# Side-chain substitutions in a minibinder against ribosomal protein bS6

The site on small ribosomal subunit protein bS6 from Actinomycetota poses a problem of mixed chemistry. Its strands and loops expose aromatic and aliphatic side chains among charged ones, and a neighbouring helix carries both acids and bases. A binder must cover the nonpolar surface while leaving the charged groups with either a partner or access to water.

Target sequence: MRTYELMVIFGDDLVDAALSKARDDVRRRVESVSTIVHEDFWGRRPFAYEIDHKTHGHYLVLETTAEAGALDPVESALRIADDIVRHKVIRLPDDEAARRITKRAEPPESDEEPTPPSE

Starting design, a helical minibinder of 91 residues: MSLKQRIIIAIQASAAKKTMKKVGREYGVSDKEVEELIKLYESMMKTGEVRNVFEFKDYLVDELGYSESFAKDIAAHLAAYEFEEEKVLAQ

Here is the predicted structure of the unmutated complex.
């Protein structure tokens, strides 16, 4: 089991129900092969320059635990999806993943909500 | 790296810096302070003190005391720049 951070950037032409559906589709794909431990929607943000003829994107960040290689089909699907401008998967080092578990156990001082430790 | 790749990356880097400064002003962070944060990110990536934009976001909040919203804005722009740089270099 490894921990991954997946950043998905949707085109800014997706709004309301279309954006919700696109987010749900990504979530379902990730859940089919892994366990999502945290979802953080960073919202709509401008690009520094046009990317795929878009000036803004919607940023979704998923932290998930999966076996090595389990996310490969998800990355393939995201690569060809019309609604997705860019995606990036980063394996979180084990010490970083552990720090996040510890941080979630502390009282919140940010927009993030605490999550009870799993046992 | 070709001369064409170097020019494209320099233009992309300049645009990313300008946009991060505009974002900084919305949070009351000076252009100089934003520029110093960008240099810090580059330095920490070189030394391995941070290994990705998500670790830098956490560093900005946990160690330097920036708001979560500002840190996410900075990390989002750094991530977008890095993805486009990788694409240019893969050509």
């Amino acid at each position: 089991m490894r921990t991954y951070e997946l950043m998905v950037i949707f085109g800014d032409d997706l709004v309301d129900a279309a954006l919700s559906k696109a987010r749900d589709d990504v979530r379902r794909r990730v859940e089919s092969v892994s366990t999502i431990v945290h979802e953080d929607f960073w919202g709509r943000r401008p690009f520094a320059y046009e990317i795929d003829h878009k000036t803004h994107g919607h940023y979704l960040v998923l932290e998930t635990t999966a076996e090595a290689g389990a996310l490969d089909p998800v990355e393939s699907a995201l690569r060809i999806a019309d609604d997705i401008v860019r995606h990036k998967v980063i394996r979180l080092p084990d010490d970083e993943a552990a720090r996040r578990i510890t941080k979630r156990a502390e009282p919140p001082e940010s927009d993030e909500e605490p999550t009870p430790p799993s046992e | 790296m070709s001369l064409k790749q170097r020019i494209i990356i320099a233009i992309q880097a300049s645009a990313a810096k300008k946009t991060m400064k505009k974002v900084g002003r919305e949070y009351g962070v000076s252009d100089k302070e934003v520029e110093e944060l960008i240099k810090l990110y580059e330095s920490m990536m070189k030394t391995g003190e941070v290994r990705n934009v998500f670790e830098f976001k956490d560093y900005l909040v946990d160690e330097l005391g920036y708001s979560e919203s500002f840190a996410k804005d900075i990390a989002a722009h750094l991530a977008a720049y890095e993805f486009e740089e990788e694409k240019v270099l893969a050509q």

All structures here are predicted, and every statement about binding is computed from their interfaces rather than measured.

In the starting design, binder helices 3 and 4 lie against the target's strands, while helix 1 meets the target loop containing Ala48 and Tyr49. Each candidate makes one substitution in the working design, the best sequence so far, and is compared with it.

## 1. A75E

Predicted affinity falls sharply with A75E, in binder helix 4. The original alanine packs against target Trp42, whereas the glutamate candidate cannot be placed on the target with confidence, so its contacts are unknown. A likely reason is that a space suited to a methyl group can neither hold a longer side chain nor solvate its charge. Ala75 stays.

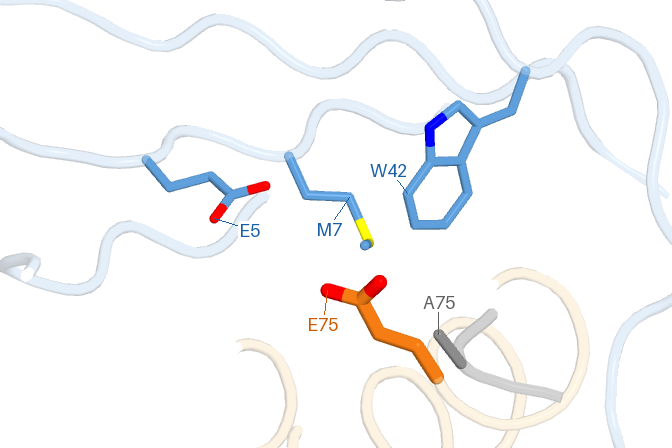
A75E beside target Glu5, Met7 and Trp42, with the old side chain in gray, the new one in orange and target residues in blue. Only one of the repeated predictions is pictured each time, with dashes for its possible hydrogen bonds; the discussion ignores those that don't recur across predictions.

## 2. E84W

The substitution E84W, near the end of helix 4, lowers predicted affinity. Binder Glu84 rests against target Tyr49 and Ile51 and forms a salt bridge with target Arg86. Tryptophan retains only the Tyr49 contact, although binder His77 now reaches target Ala48. A bulky, mostly nonpolar ring appears to be a poor exchange for a flexible polar chain at this partly charged edge, and the substitution is dropped.

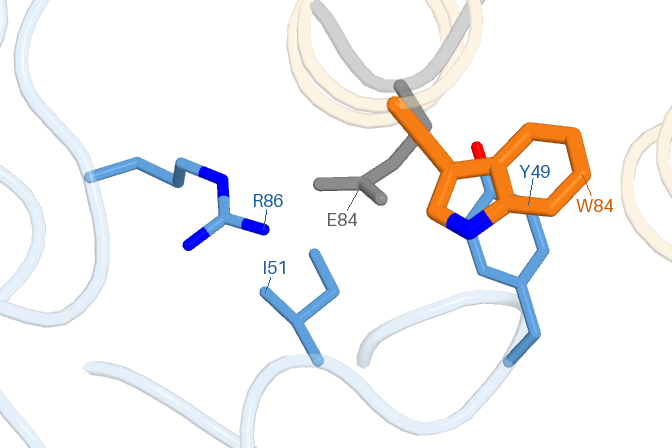
E84W with target Tyr49, Ile51 and Arg86.

## 3. N52L

With N52L, in the loop before binder helix 3, predicted affinity falls. Asparagine sits against target Ile90, while leucine only grazes that residue and target Leu92, Pro93, Glu96 and Arg100. Binder Phe54 also loses its contact with Ile90. Polar contacts appear elsewhere, including a salt bridge from binder Asp58 to target Lys103, but do not compensate. Asparagine may help shape the loop so that Phe54 seats fully, and it is retained.

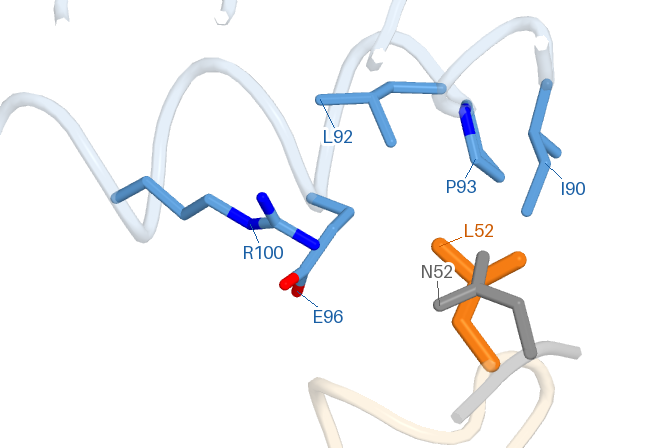
N52L among target Ile90, Leu92, Pro93, Glu96 and Arg100.

## 4. K72R

K72R in helix 4 leaves predicted affinity about the same. Lysine and arginine each pair with target Asp40 and lie against target Trp42. Both offer a positive charge at the end of a long chain, which probably explains why either can serve between an aromatic ring and a carboxylate. The working design keeps Lys72.

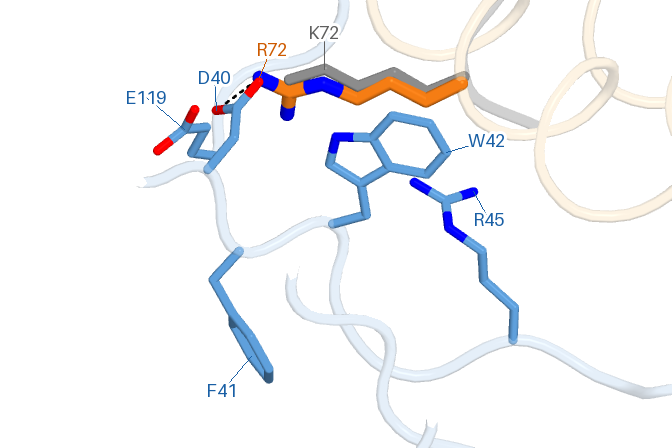
K72R near target Asp40, Phe41, Trp42 and Arg45.

## 5. K87Q

Predicted affinity is essentially unchanged by K87Q, at the end of helix 4. Binder Lys87 places its positive charge near target Arg86, and the neutral glutamine scarcely reaches that residue. Removing a like-charge pair might be expected to help, but repulsion between mobile side chains can be weak when water screens them, as it may here. Lys87 remains.

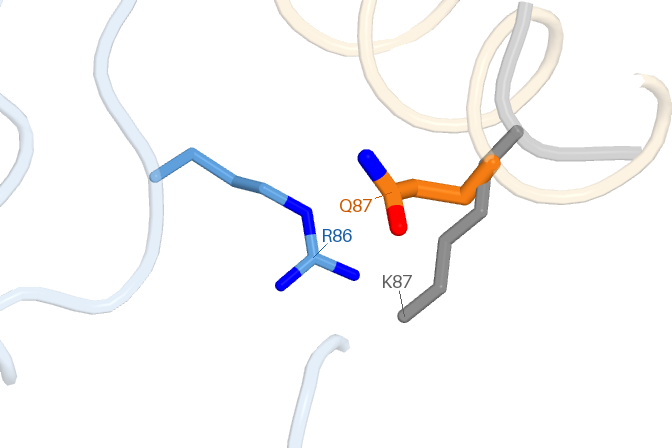
K87Q next to target Arg86.

## 6. A80F

A80F, in helix 4, produces a large rise in predicted affinity. Alanine makes only glancing contact with target Tyr49 and Tyr59. Phenylalanine extends to target Phe47, Tyr49 and Ile51, and binder Glu84 gains a hydrogen bond to Tyr49. The ring plausibly fills a hydrophobic recess that the methyl group leaves open, burying aromatic and aliphatic surface along the target loop. This candidate becomes the working design.

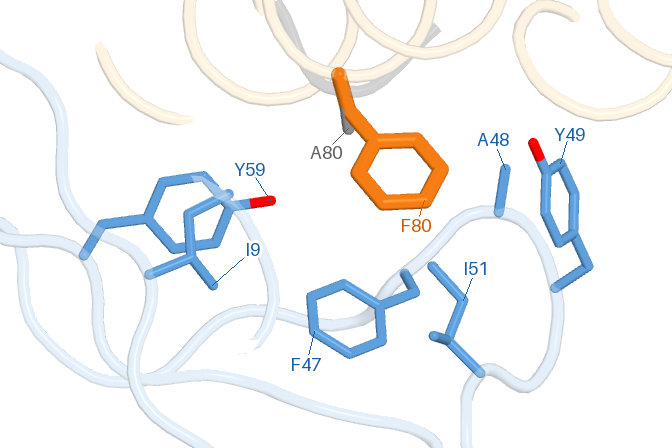
A80F with target Ile9, Phe47, Ala48, Tyr49, Ile51 and Tyr59.

## 7. E84R

The charge reversal E84R has little effect on predicted affinity. Glutamate packs against and hydrogen-bonds to target Tyr49 while pairing with target Arg86; arginine merely brushes both. Binder His77 loses its hydrogen bond to the backbone of target Pro46, and binder Phe83 leaves target Arg86 and His87.

In exchange, binder Thr19 hydrogen-bonds to the backbone of target Ala48, and binder Ser69 and Lys72 engage target Arg45. These gains may offset the losses, and the result suggests that the salt bridge is dispensable when the replacement is long and polar. With no advantage for arginine, Glu84 stays.

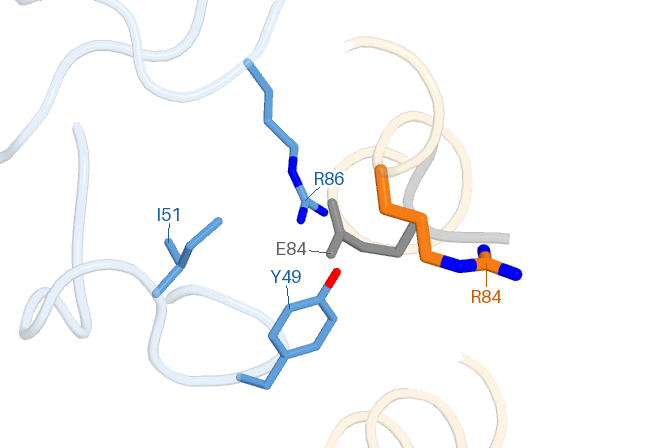
E84R alongside target Tyr49, Ile51 and Arg86.

## 8. R51W

Predicted affinity drops steeply when R51W is made in the loop before helix 3. Binder Arg51 lies against target Pro93 and forms a salt bridge with target Asp95, despite the nearby positive charge of target Arg99. Tryptophan finds no lasting contact. The hydrogen bonds from binder His77 and Glu84 to the target also disappear, although helix 1 gains contacts. Arginine seems to fasten this edge of the interface in a way that a neutral indole cannot, and it is kept.

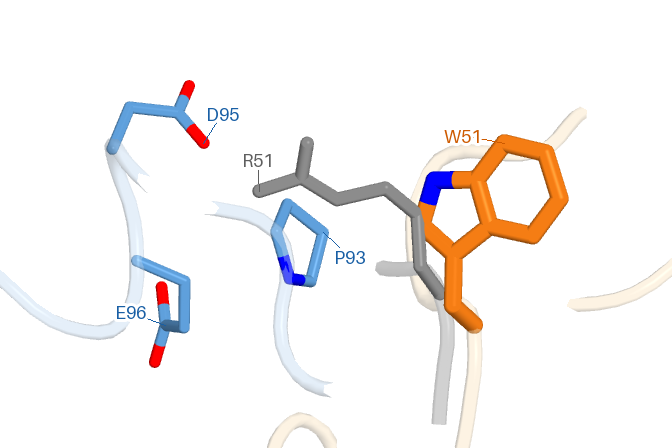
R51W near target Pro93, Asp95 and Glu96.

## 9. E84V

E84V causes a large fall in predicted affinity. Valine still touches target Tyr49 but can neither hydrogen-bond to it nor pair with target Arg86, and new packing between binder His77 and target Pro46 does not make up the difference. Because arginine loses the same bonds without penalty, their loss is an incomplete explanation. Taken with tryptophan, the result suggests a preference for long polar side chains, and valine's low helix propensity may add to the cost. The working design is unchanged.

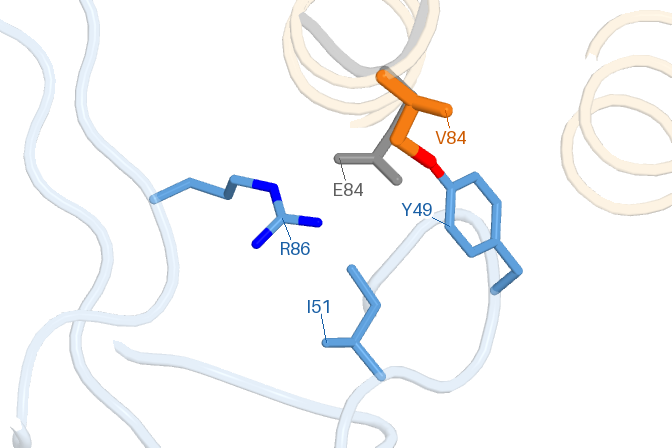
E84V beside target Tyr49, Ile51 and Arg86.

## 10. A15Y

In helix 1, A15Y lowers predicted affinity. Alanine lies at the limit of contact with target Ala48 and Tyr49, while tyrosine packs directly against Tyr49. Among the accompanying shifts, binder His77 loses its hydrogen bond to target Pro46 and binder Lys72 approaches the like charge of target Arg45. The large ring may gain its contact by disturbing the surrounding fit. Ala15 is retained.

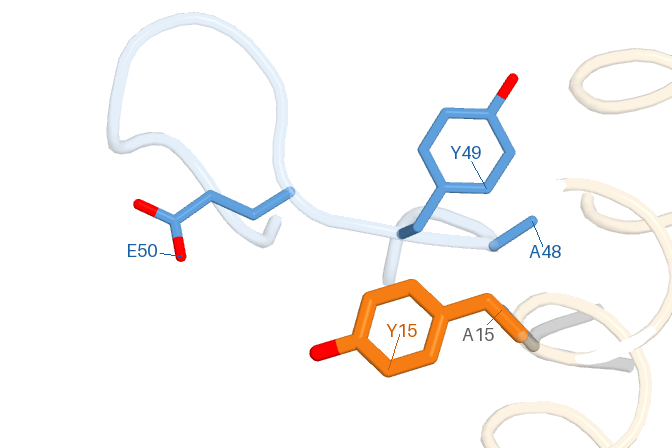
A15Y facing target Ala48, Tyr49 and Glu50.

## 11. T19R

Predicted affinity falls with T19R, one turn farther along helix 1. Threonine and arginine both rest on target Ala48, so the longer chain acquires no new partner. Binder His77 again loses its bond to target Pro46 while contacts with target Arg45 increase, but the same shifts accompany E84R without harm. The contacts do not clearly explain this result, and Thr19 stays.

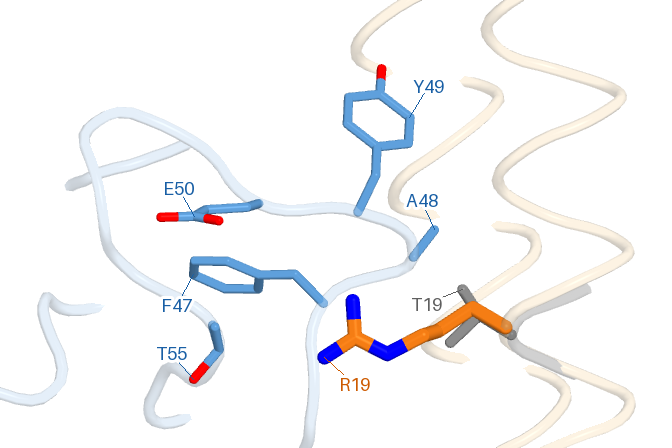
T19R with target Phe47, Ala48, Tyr49, Glu50 and Thr55.

## 12. Q12M

The candidate carrying Q12M, also in helix 1, has lower predicted affinity than the working design. Glutamine both packs against target Tyr49 and hydrogen-bonds to it. Methionine, similar in length, preserves only the packing, and the shifts elsewhere resemble those of the preceding candidate. Losing a polar group beside the tyrosine is a plausible cost, though the specific hydrogen bond need not be what matters. The substitution is set aside.

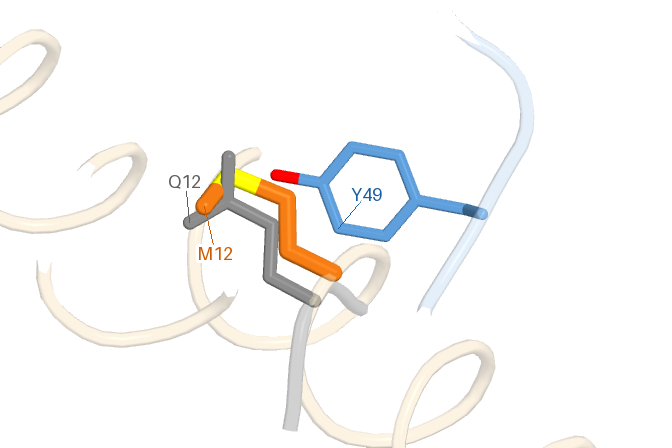
Q12M against target Tyr49.

## 13. F83I

Predicted affinity rises with F83I in helix 4. Phenylalanine contacts target Arg86 and His87, whereas isoleucine contacts target Arg86 and Lys88. Arginine and lysine have nonpolar stems beneath their charged tips, and a compact branched side chain may fit against these better than a flat ring does. Ile83 joins Phe80 in the working design.

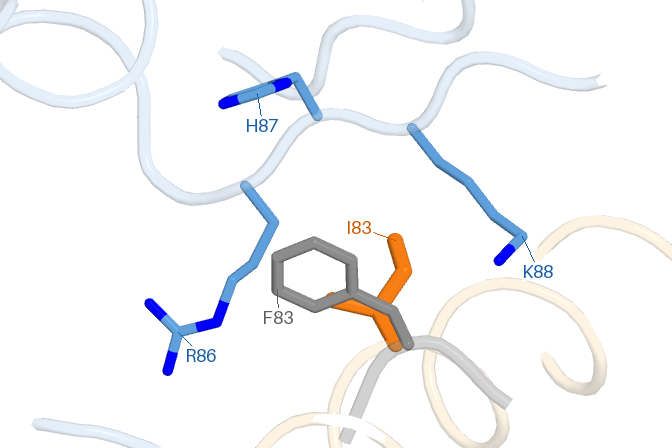
F83I next to target Arg86, His87 and Lys88.

## 14. A15L

A15L makes no appreciable difference to predicted affinity. In the current working design, Ala15 already packs against target Tyr49, and leucine does the same; binder Ala76 also gains contact with target Arg45. Position 15 appears to accommodate leucine more readily than tyrosine, although the two are tested in different backgrounds. Neither enlargement helps, and alanine remains.

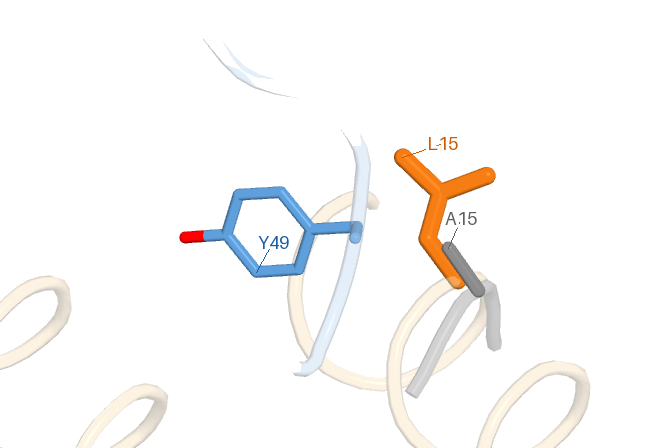
A15L beside target Tyr49.

## 15. Q12R

Predicted affinity holds steady with Q12R. Arginine keeps the packing against target Tyr49 but loses the hydrogen bond, while binder Tyr81 gains contact with Tyr49 and binder Ala76 with target Arg45. Since methionine and arginine both lose the bond and only methionine is penalized, polarity may matter more than the bond itself, or the added packing may compensate. Gln12 is kept.

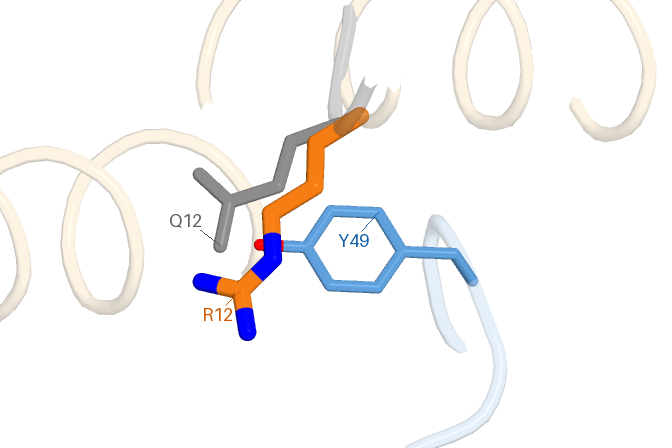
Q12R near target Tyr49.

## 16. V61D

With V61D in binder helix 3, predicted affinity stays about level. Neither valine nor aspartate makes persistent contact with the target. Binder Arg51 is no longer close to target Arg99, and binder Ala76 meets target Arg45, without evident benefit. The added charge is probably tolerated because it lies outside the contact surface. It is not carried forward.

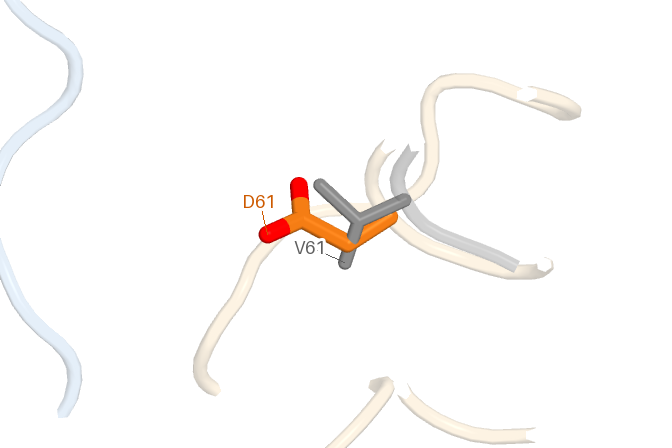
V61D on the binder, with no target residue near enough to be shown.

## 17. E33T

E33T, in helix 2, leaves predicted affinity much as it is. Neither the old nor the new side chain engages the target consistently, and the only gain is again between binder Ala76 and target Arg45. This position seems to contribute little to recognition, and the working design keeps Glu33.

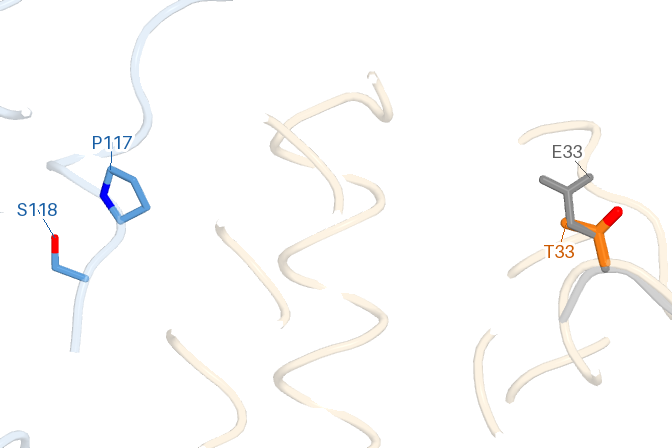
E33T with target Pro117 and Ser118.

## 18. H77V

The helix 4 substitution H77V raises predicted affinity. Histidine packs against target Ala48, while valine contacts both Pro46 and Ala48. Nearby, binder Ser69 gains a hydrogen bond to target Arg45, binder Asp73 meets Pro46 and binder Ala76 meets Arg45, although binder Lys87 stops packing against target Arg86. A smaller nonpolar side chain plausibly suits the proline and alanine surface and lets the helix settle against it. Val77 is carried forward.

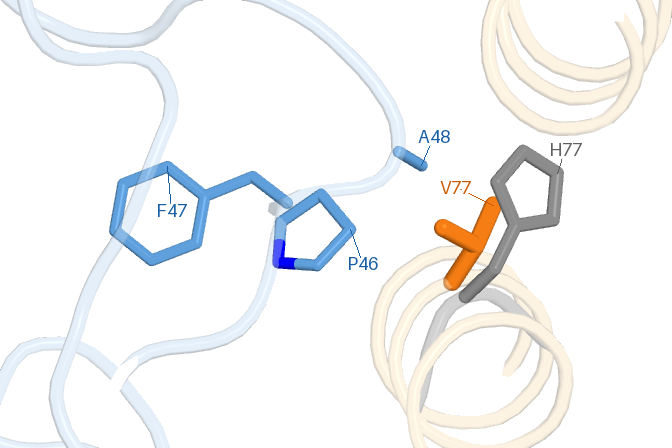
H77V alongside target Pro46, Phe47 and Ala48.

## The resulting design and the preferences of the site

The best design overall combines A80F, F83I and H77V. Its predicted affinity is far above that of the starting design, and its interface is modelled with confidence.

Final sequence: MSLKQRIIIAIQASAAKKTMKKVGREYGVSDKEVEELIKLYESMMKTGEVRNVFEFKDYLVDELGYSESFAKDIAAVLAFYEIEEEKVLAQ

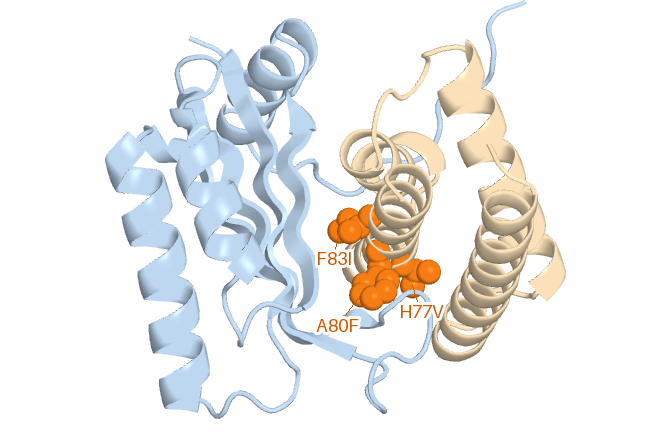
The whole final complex, with the target in pale blue, the binder in pale orange and side chains that differ from the start as orange spheres.

The predictions favor nonpolar side chains of carefully matched size along binder helix 4. Position 80 benefits most, with phenylalanine against target Phe47, Tyr49 and Ile51. Compact branched residues do better than the original rings at binder position 77, facing target Pro46 and Ala48, and at 83, facing target Arg86 and Lys88. Alanine is strongly preferred to glutamate at binder position 75, over target Trp42. Binder Phe54, Ala76 and Ala79 also cover the target's strands, although no substitution tests them.

Around this core, the predictions favor polar residues on the binder: Arg51 opposite target Asp95, Asn52 beside target Ile90, and lysine or arginine at 72 opposite target Asp40. Near target Tyr49, long polar side chains suit the binder, with glutamine or arginine at 12 and glutamate or arginine at 84. The changes tried at binder positions 33, 61 and 87 make little difference. The substitutions to avoid, on these predictions, are a large charged group at binder position 75, hydrophobic replacements at 12, 51, 52 and 84, and bulky additions such as tyrosine at 15 or arginine at 19.